The target is an N-acetyltransferase domain-containing protein from Lactobacillales.

Target sequence: MSSVYIKHAQVSDLTEIMKIISQAQAMLKADGSPQWQNGYPDTDTIKNDILAQQCWVLMVDGKIAGTATLIVADDPNYHDITNGQWQNNTDPYATIHRIAINPDYAGQHLGKIFVSNLISYSYQNGIRNFRIDTHQLNKRMQALAKSSGYVHRGKIYVSEPAVNHEDNARLAFELNL

Starting minibinder sequence: GREEIKAEIARITAREQELQGIISSLQQQINDIDENYDPNDEAIKARRAELAEAKQAAKLESAALTNRRWALQKMLQ

All structures and binding outcomes here are computed predictions, not laboratory measurements.

The first design makes Asn67→Val in the starting binder, the initial template. Asn67, on the second helix, touches target Ala73 and hydrogen-bonds to the backbone of target Asp74. In this variant, predicted binding is far weaker than in the template. No reliable pose emerges, plausibly because valine's side chain cannot form that hydrogen bond.

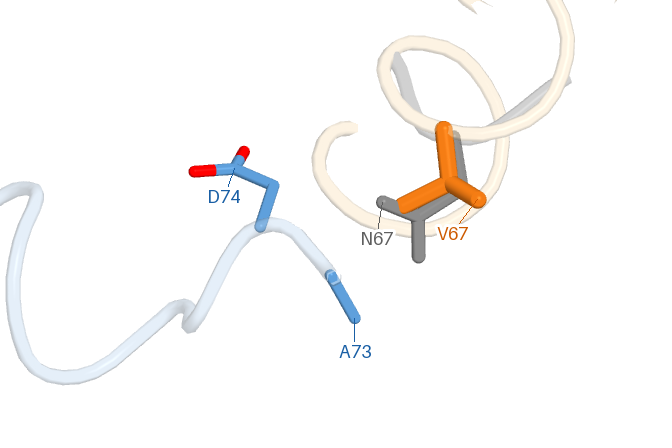
Asn67→Val overlaid on the template's pose, with the old side chain gray, the new one orange, and target Ala73 and Asp74 blue. These views use one predicted model apiece and draw its polar contacts as dashes; the description keeps to bonds found in a majority of the models.

Ala63→Leu enlarges a second-helix residue that rests against target Asp74 and Pro76. Under this substitution, modelled binding is much worse. The binder has no convincing placement, suggesting that leucine does not fit here.

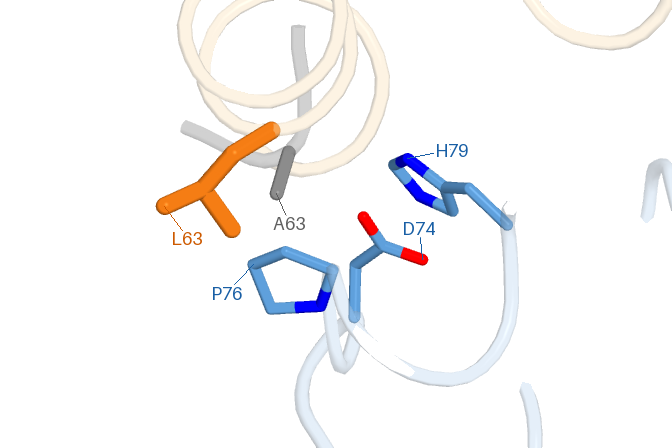
Ala63→Leu beside target Asp74, Pro76 and His79.

Lys59→Glu, Leu60→Glu and Arg69→Phe come together. Binder Lys59 and Leu60 touch target Pro76, Lys59 forms a salt bridge with target Asp80, and Arg69 grazes target Thr90. Compared with the template, the design produces far looser predicted binding. Its pose is uncertain. Repulsion between the glutamates and Asp80 could contribute, though no substitution is isolated.

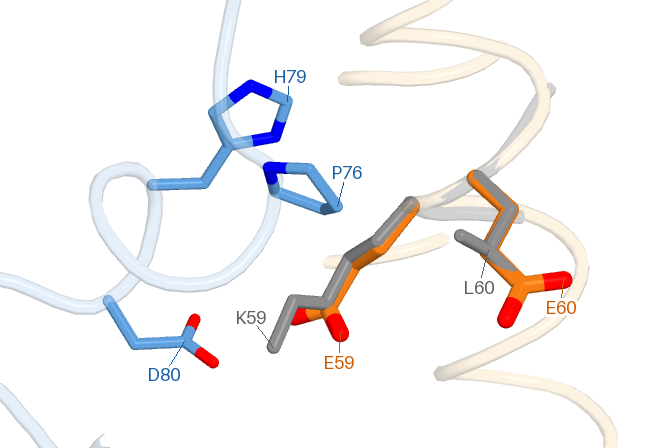
Lys59→Glu and Leu60→Glu overlaid near target Pro76, His79 and Asp80.

Lys59→Gln, Ala63→Gly and Arg69→Gln alter residues that meet target Asp74, Pro76, Asp80 and, faintly, Thr90. The combination greatly impairs predicted binding. No dependable pose results, perhaps because glutamine cannot form the salt bridge and glycine loosens the helix.

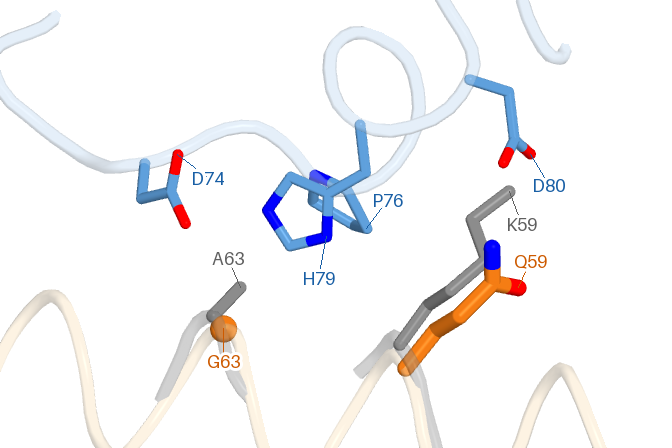
Lys59→Gln and Ala63→Gly overlaid near target Asp74, Pro76 and Asp80.

The next design combines Lys55→Asn, Thr66→Asp and Arg69→Thr. Binder Lys55 pairs with target Asp80, Thr66 lies against target Asp74, and Arg69 brushes target Thr90. The model says these substitutions sharply weaken the interface. The pose is unresolved, and removing positive charge while adding an acid probably suits this acidic surface poorly.

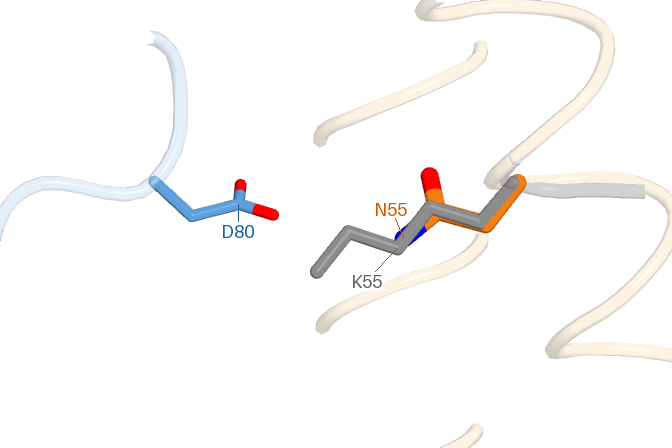
Lys55→Asn overlaid near target Asp80.

Trp70→Leu is paired with Lys74→Gln. Binder Trp70 lies across target Ala73, Asp74, Asp91, Pro92 and Tyr93 and hydrogen-bonds to the Thr90 backbone, while binder Lys74 has no lasting contact. In this variant, predicted binding is far weaker. No clear pose remains, likely because leucine offers neither the indole's broad face nor its hydrogen-bond donor.

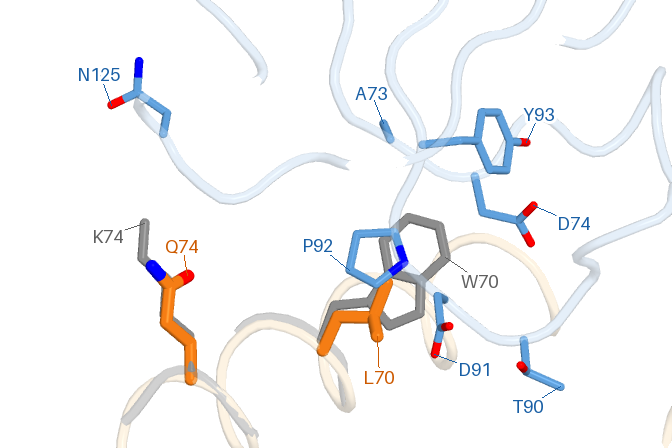
Trp70→Leu and Lys74→Gln overlaid near target Ala73, Asp74 and Thr90 through Tyr93.

Ala63→Lys and Lys74→Glu replace the alanine against target Asp74 and Pro76 and a lysine with no steady partner. Under these substitutions, modelled binding is much worse. The binder cannot be placed reliably. Crowding at position 63 may outweigh any attraction to the nearby aspartate.

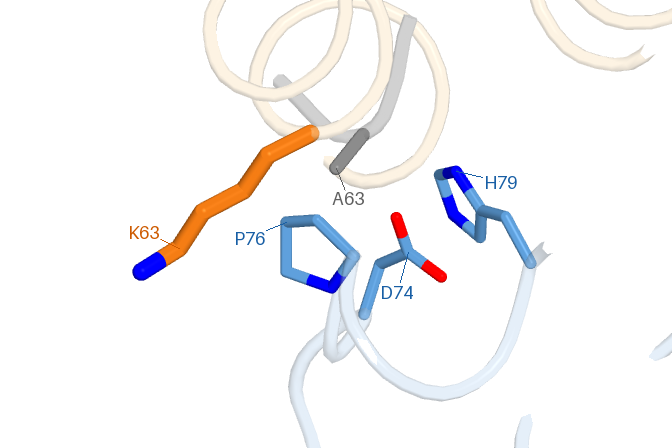
Ala63→Lys beside target Asp74, Pro76 and His79.

Ala63→Met changes only the alanine facing target Asp74 and Pro76. Against the template, it produces far looser predicted binding. Again there is no trustworthy pose, so even a flexible, unbranched side chain appears too large.

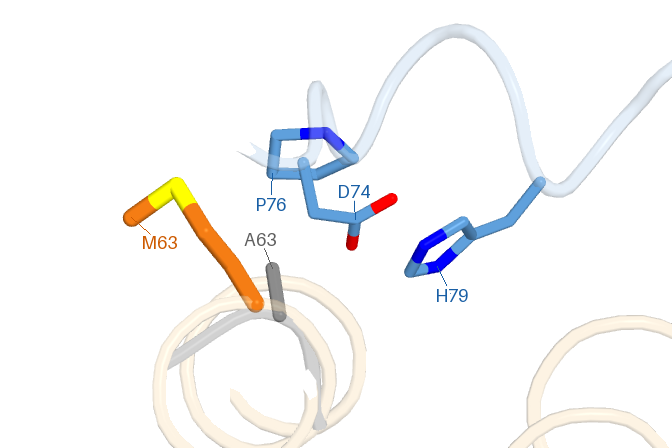
Ala63→Met beside target Asp74, Pro76 and His79.

Ser24→Leu and Gln27→Arg change first-helix residues without steady target contacts, while Thr66→Lys changes one touching target Asp74. Together they improve predicted binding, and this design becomes the template. Arg27 forms a salt bridge with target Asp80, hydrogen-bonds to the Ile81 backbone and leans on Thr82. Lys66 still touches Asp74 and adds a hydrogen bond to the backbone of target Asn89, while Leu24 stays unengaged. Recruiting the first helix and adding positive charge probably both help.

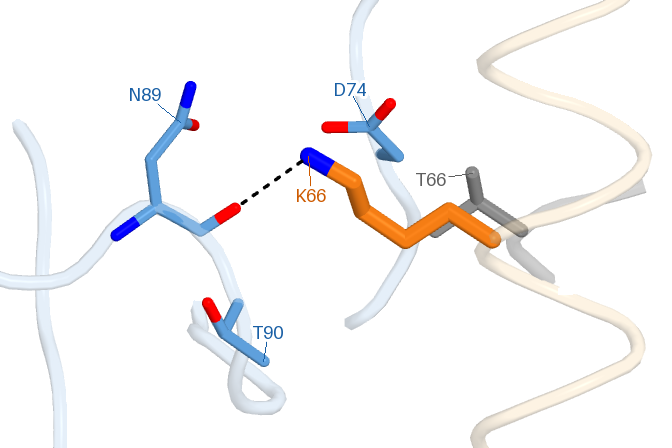
Thr66→Lys beside target Asp74, Asn89 and Thr90.

Ile33→Leu, at a first-helix position with no steady contact, accompanies Ala63→Ser, against target Asp74 and Pro76. The model says the pair strengthens the interface, and both are carried forward. Ser63 keeps alanine's packing and hydrogen-bonds to the backbone and side chain of Asp74. Elsewhere, binder Lys55 settles against target Asp80 and binder Ser62 hydrogen-bonds to target His79. Leu33 gains no contact, so a hydroxyl small enough to fit is the likelier explanation, though it is not tested alone.

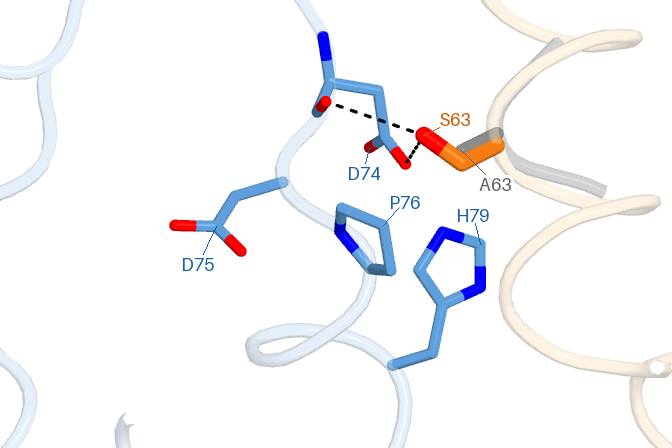
Ala63→Ser beside target Asp74, Asp75, Pro76 and His79.

Ser62→Ala removes the second-helix hydroxyl that bonds to target His79. In this variant, predicted binding is stronger, making it the new template. Ala62 only grazes His79, so the contacts do not explain the gain. Alanine's preference for helices may play a part.

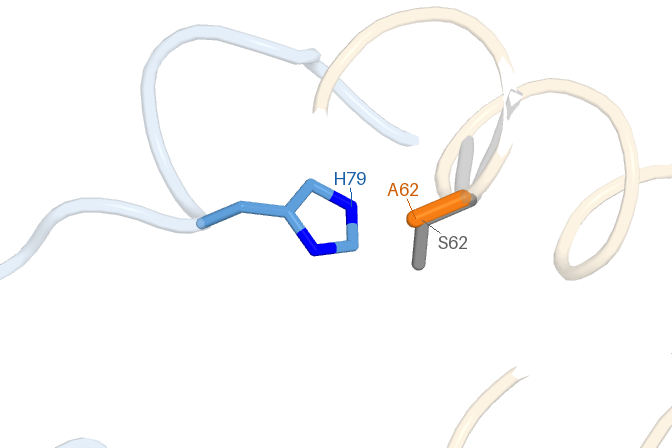
Ser62→Ala beside target His79.

Lys66→Ala shortens a residue that touches target Asp74 and now hydrogen-bonds to both backbone and side chain of target Asn89. Under this substitution, modelled binding is essentially unaffected, and the template keeps its lysine. Ala66 retains the Asp74 contact, and binder Ala62 gains packing against target His79. The lost Asn89 bonds seem either dispensable or offset by that packing.

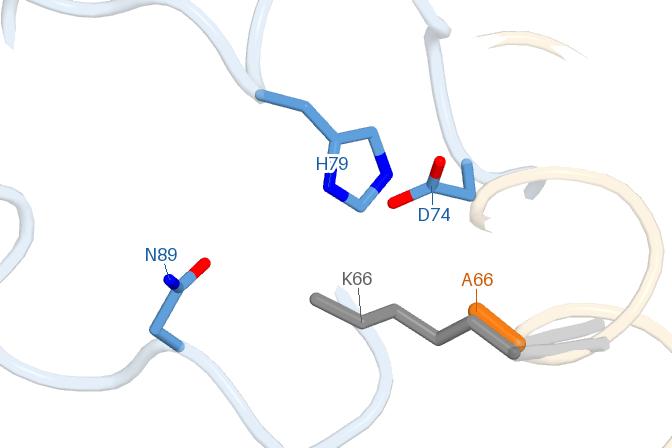
Lys66→Ala beside target Asp74, His79 and Asn89.

Lys55→Ala and Ser63→Glu replace a salt-bridge partner of target Asp80 and the serine bonded to target Asp74. Relative to the template, they produce far looser predicted binding. No credible pose is found. Glutamate probably crowds the site and repels Asp74, and losing the salt bridge may add to the cost.

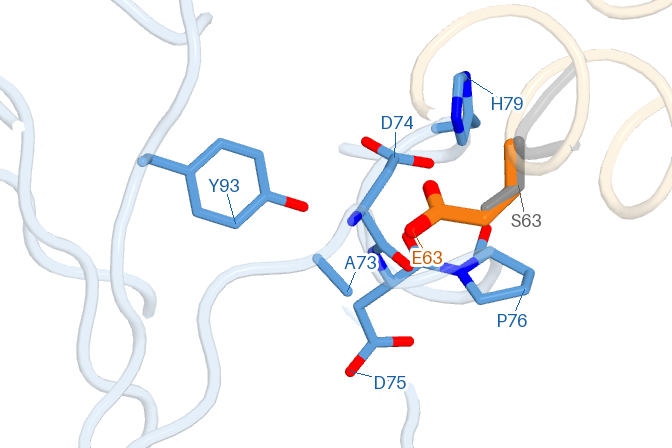
Ser63→Glu overlaid near target Asp74, Asp75 and Pro76.

Ile23→Thr, Arg27→Leu and Lys55→Ala all lie around target Asp80. Binder Ile23 brushes it and target His79, while Arg27 and Lys55 form salt bridges with it. The combination severely impairs predicted binding. Thr23 and Leu27 scarcely reach Asp80, and Ala55 has no steady contact. Binder Lys59 gains a salt bridge to Asp80 but leaves target Pro76, and binder Lys66 and Asn67 also lose contacts. One lysine apparently cannot replace the former charged network.

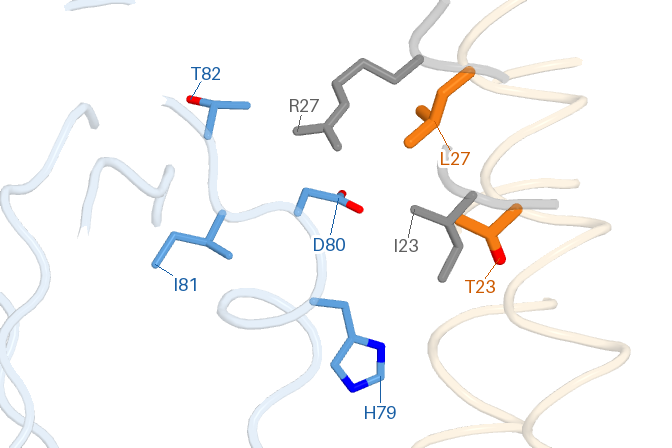
Arg27→Leu and Ile23→Thr beside target His79, Asp80, Ile81 and Thr82.

Lys55→Arg and Trp70→Tyr conservatively change a partner of target Asp80 and the ring spanning target Ala73, Asp74 and Thr90 through Tyr93. The model says they greatly weaken the interface. Arg55 keeps the salt bridge, but Tyr70 packs only against target Asp91 and Pro92, bonding to the Asp91 backbone. Binder Arg27 lets go of target Ile81 and Thr82, although binder Lys59 gains a bridge to Asp80. The smaller ring may cover too little, or Arg55 may disturb Arg27.

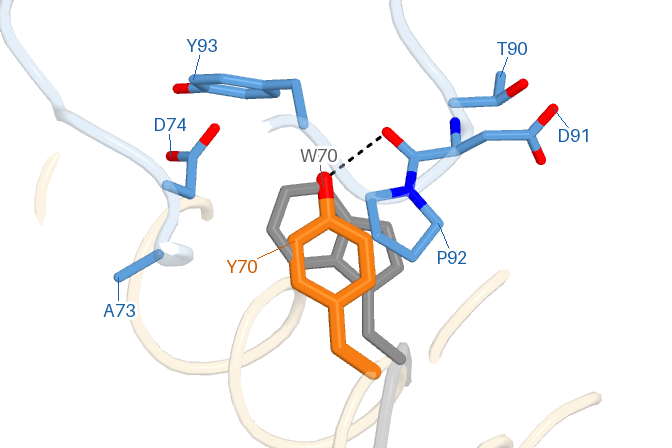
Trp70→Tyr beside target Ala73, Asp74 and Thr90 through Tyr93.

Arg27→Gln and Lys66→Thr restore starting residues where arginine engages target Asp80 through Thr82 and lysine engages target Asp74 and Asn89. In this variant, predicted binding is far weaker. The pose shifts, Gln27 has no steady contact, and Thr66 touches only Asp74. Binder Lys59 and Asn67 lose their packing against target Pro76 and Asp74, respectively. Since position 66 tolerates alanine, losing Arg27 is the likelier cause.

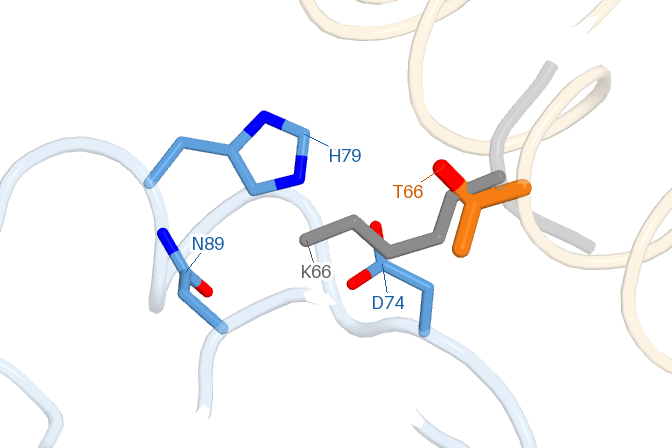
Lys66→Thr beside target Asp74, His79 and Asn89.

Arg27→Lys and Ser63→Arg change the arginine engaging target Asp80 through Thr82 and the serine against target Asp74 and Pro76. Under these substitutions, modelled binding is much worse. No reliable pose emerges, which fits crowding at position 63 and leaves the effect of Lys27 unknown.

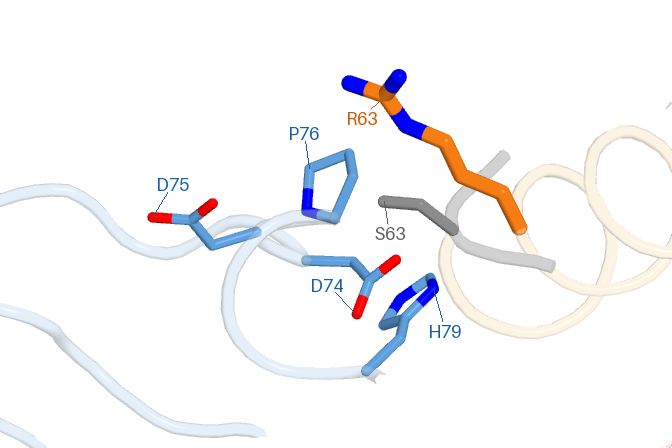
Ser63→Arg beside target Asp74, Asp75, Pro76 and His79.

The best design overall is the template established by Ser62→Ala, which also carries Ser24→Leu, Gln27→Arg, Ile33→Leu, Ala63→Ser and Thr66→Lys. It is predicted to bind far better than the starting binder, with a confidently modelled interface.

Final sequence: GREEIKAEIARITAREQELQGIILSLRQQINDLDENYDPNDEAIKARRAELAEAKQAAKLEASALKNRRWALQKMLQ

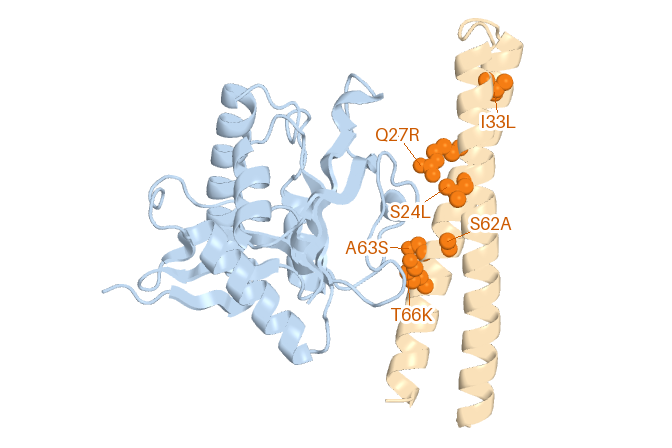
The final complex, with the target pale blue, the binder pale orange and side chains that differ from the start as orange spheres.

The predictions favor a binder that meets target Asp80 with positive side chains: arginine at position 27, which also reaches target Ile81 and Thr82, and lysines at 55 and 59. Binder Lys59 and Leu60 cover target Pro76. Position 63 does best with serine, which is small and hydrogen-bonds to target Asp74, while alanine is tolerated. Asparagine is favored at 67 for its bond to the Asp74 backbone, and tryptophan at 70 for spanning the target's Ala73–Asp74 and Thr90–Tyr93 loops, with binder Arg69 also bonding to the Thr90 backbone. Alanine is preferred to serine at 62, and position 66 accepts lysine or alanine.

The predictions disfavor large side chains at 63 and valine at 67. On the less certain evidence of combined substitutions, they also argue against glycine at 63, acidic residues facing the target's aspartates, loss of positive charge around Asp80, and smaller replacements for Trp70.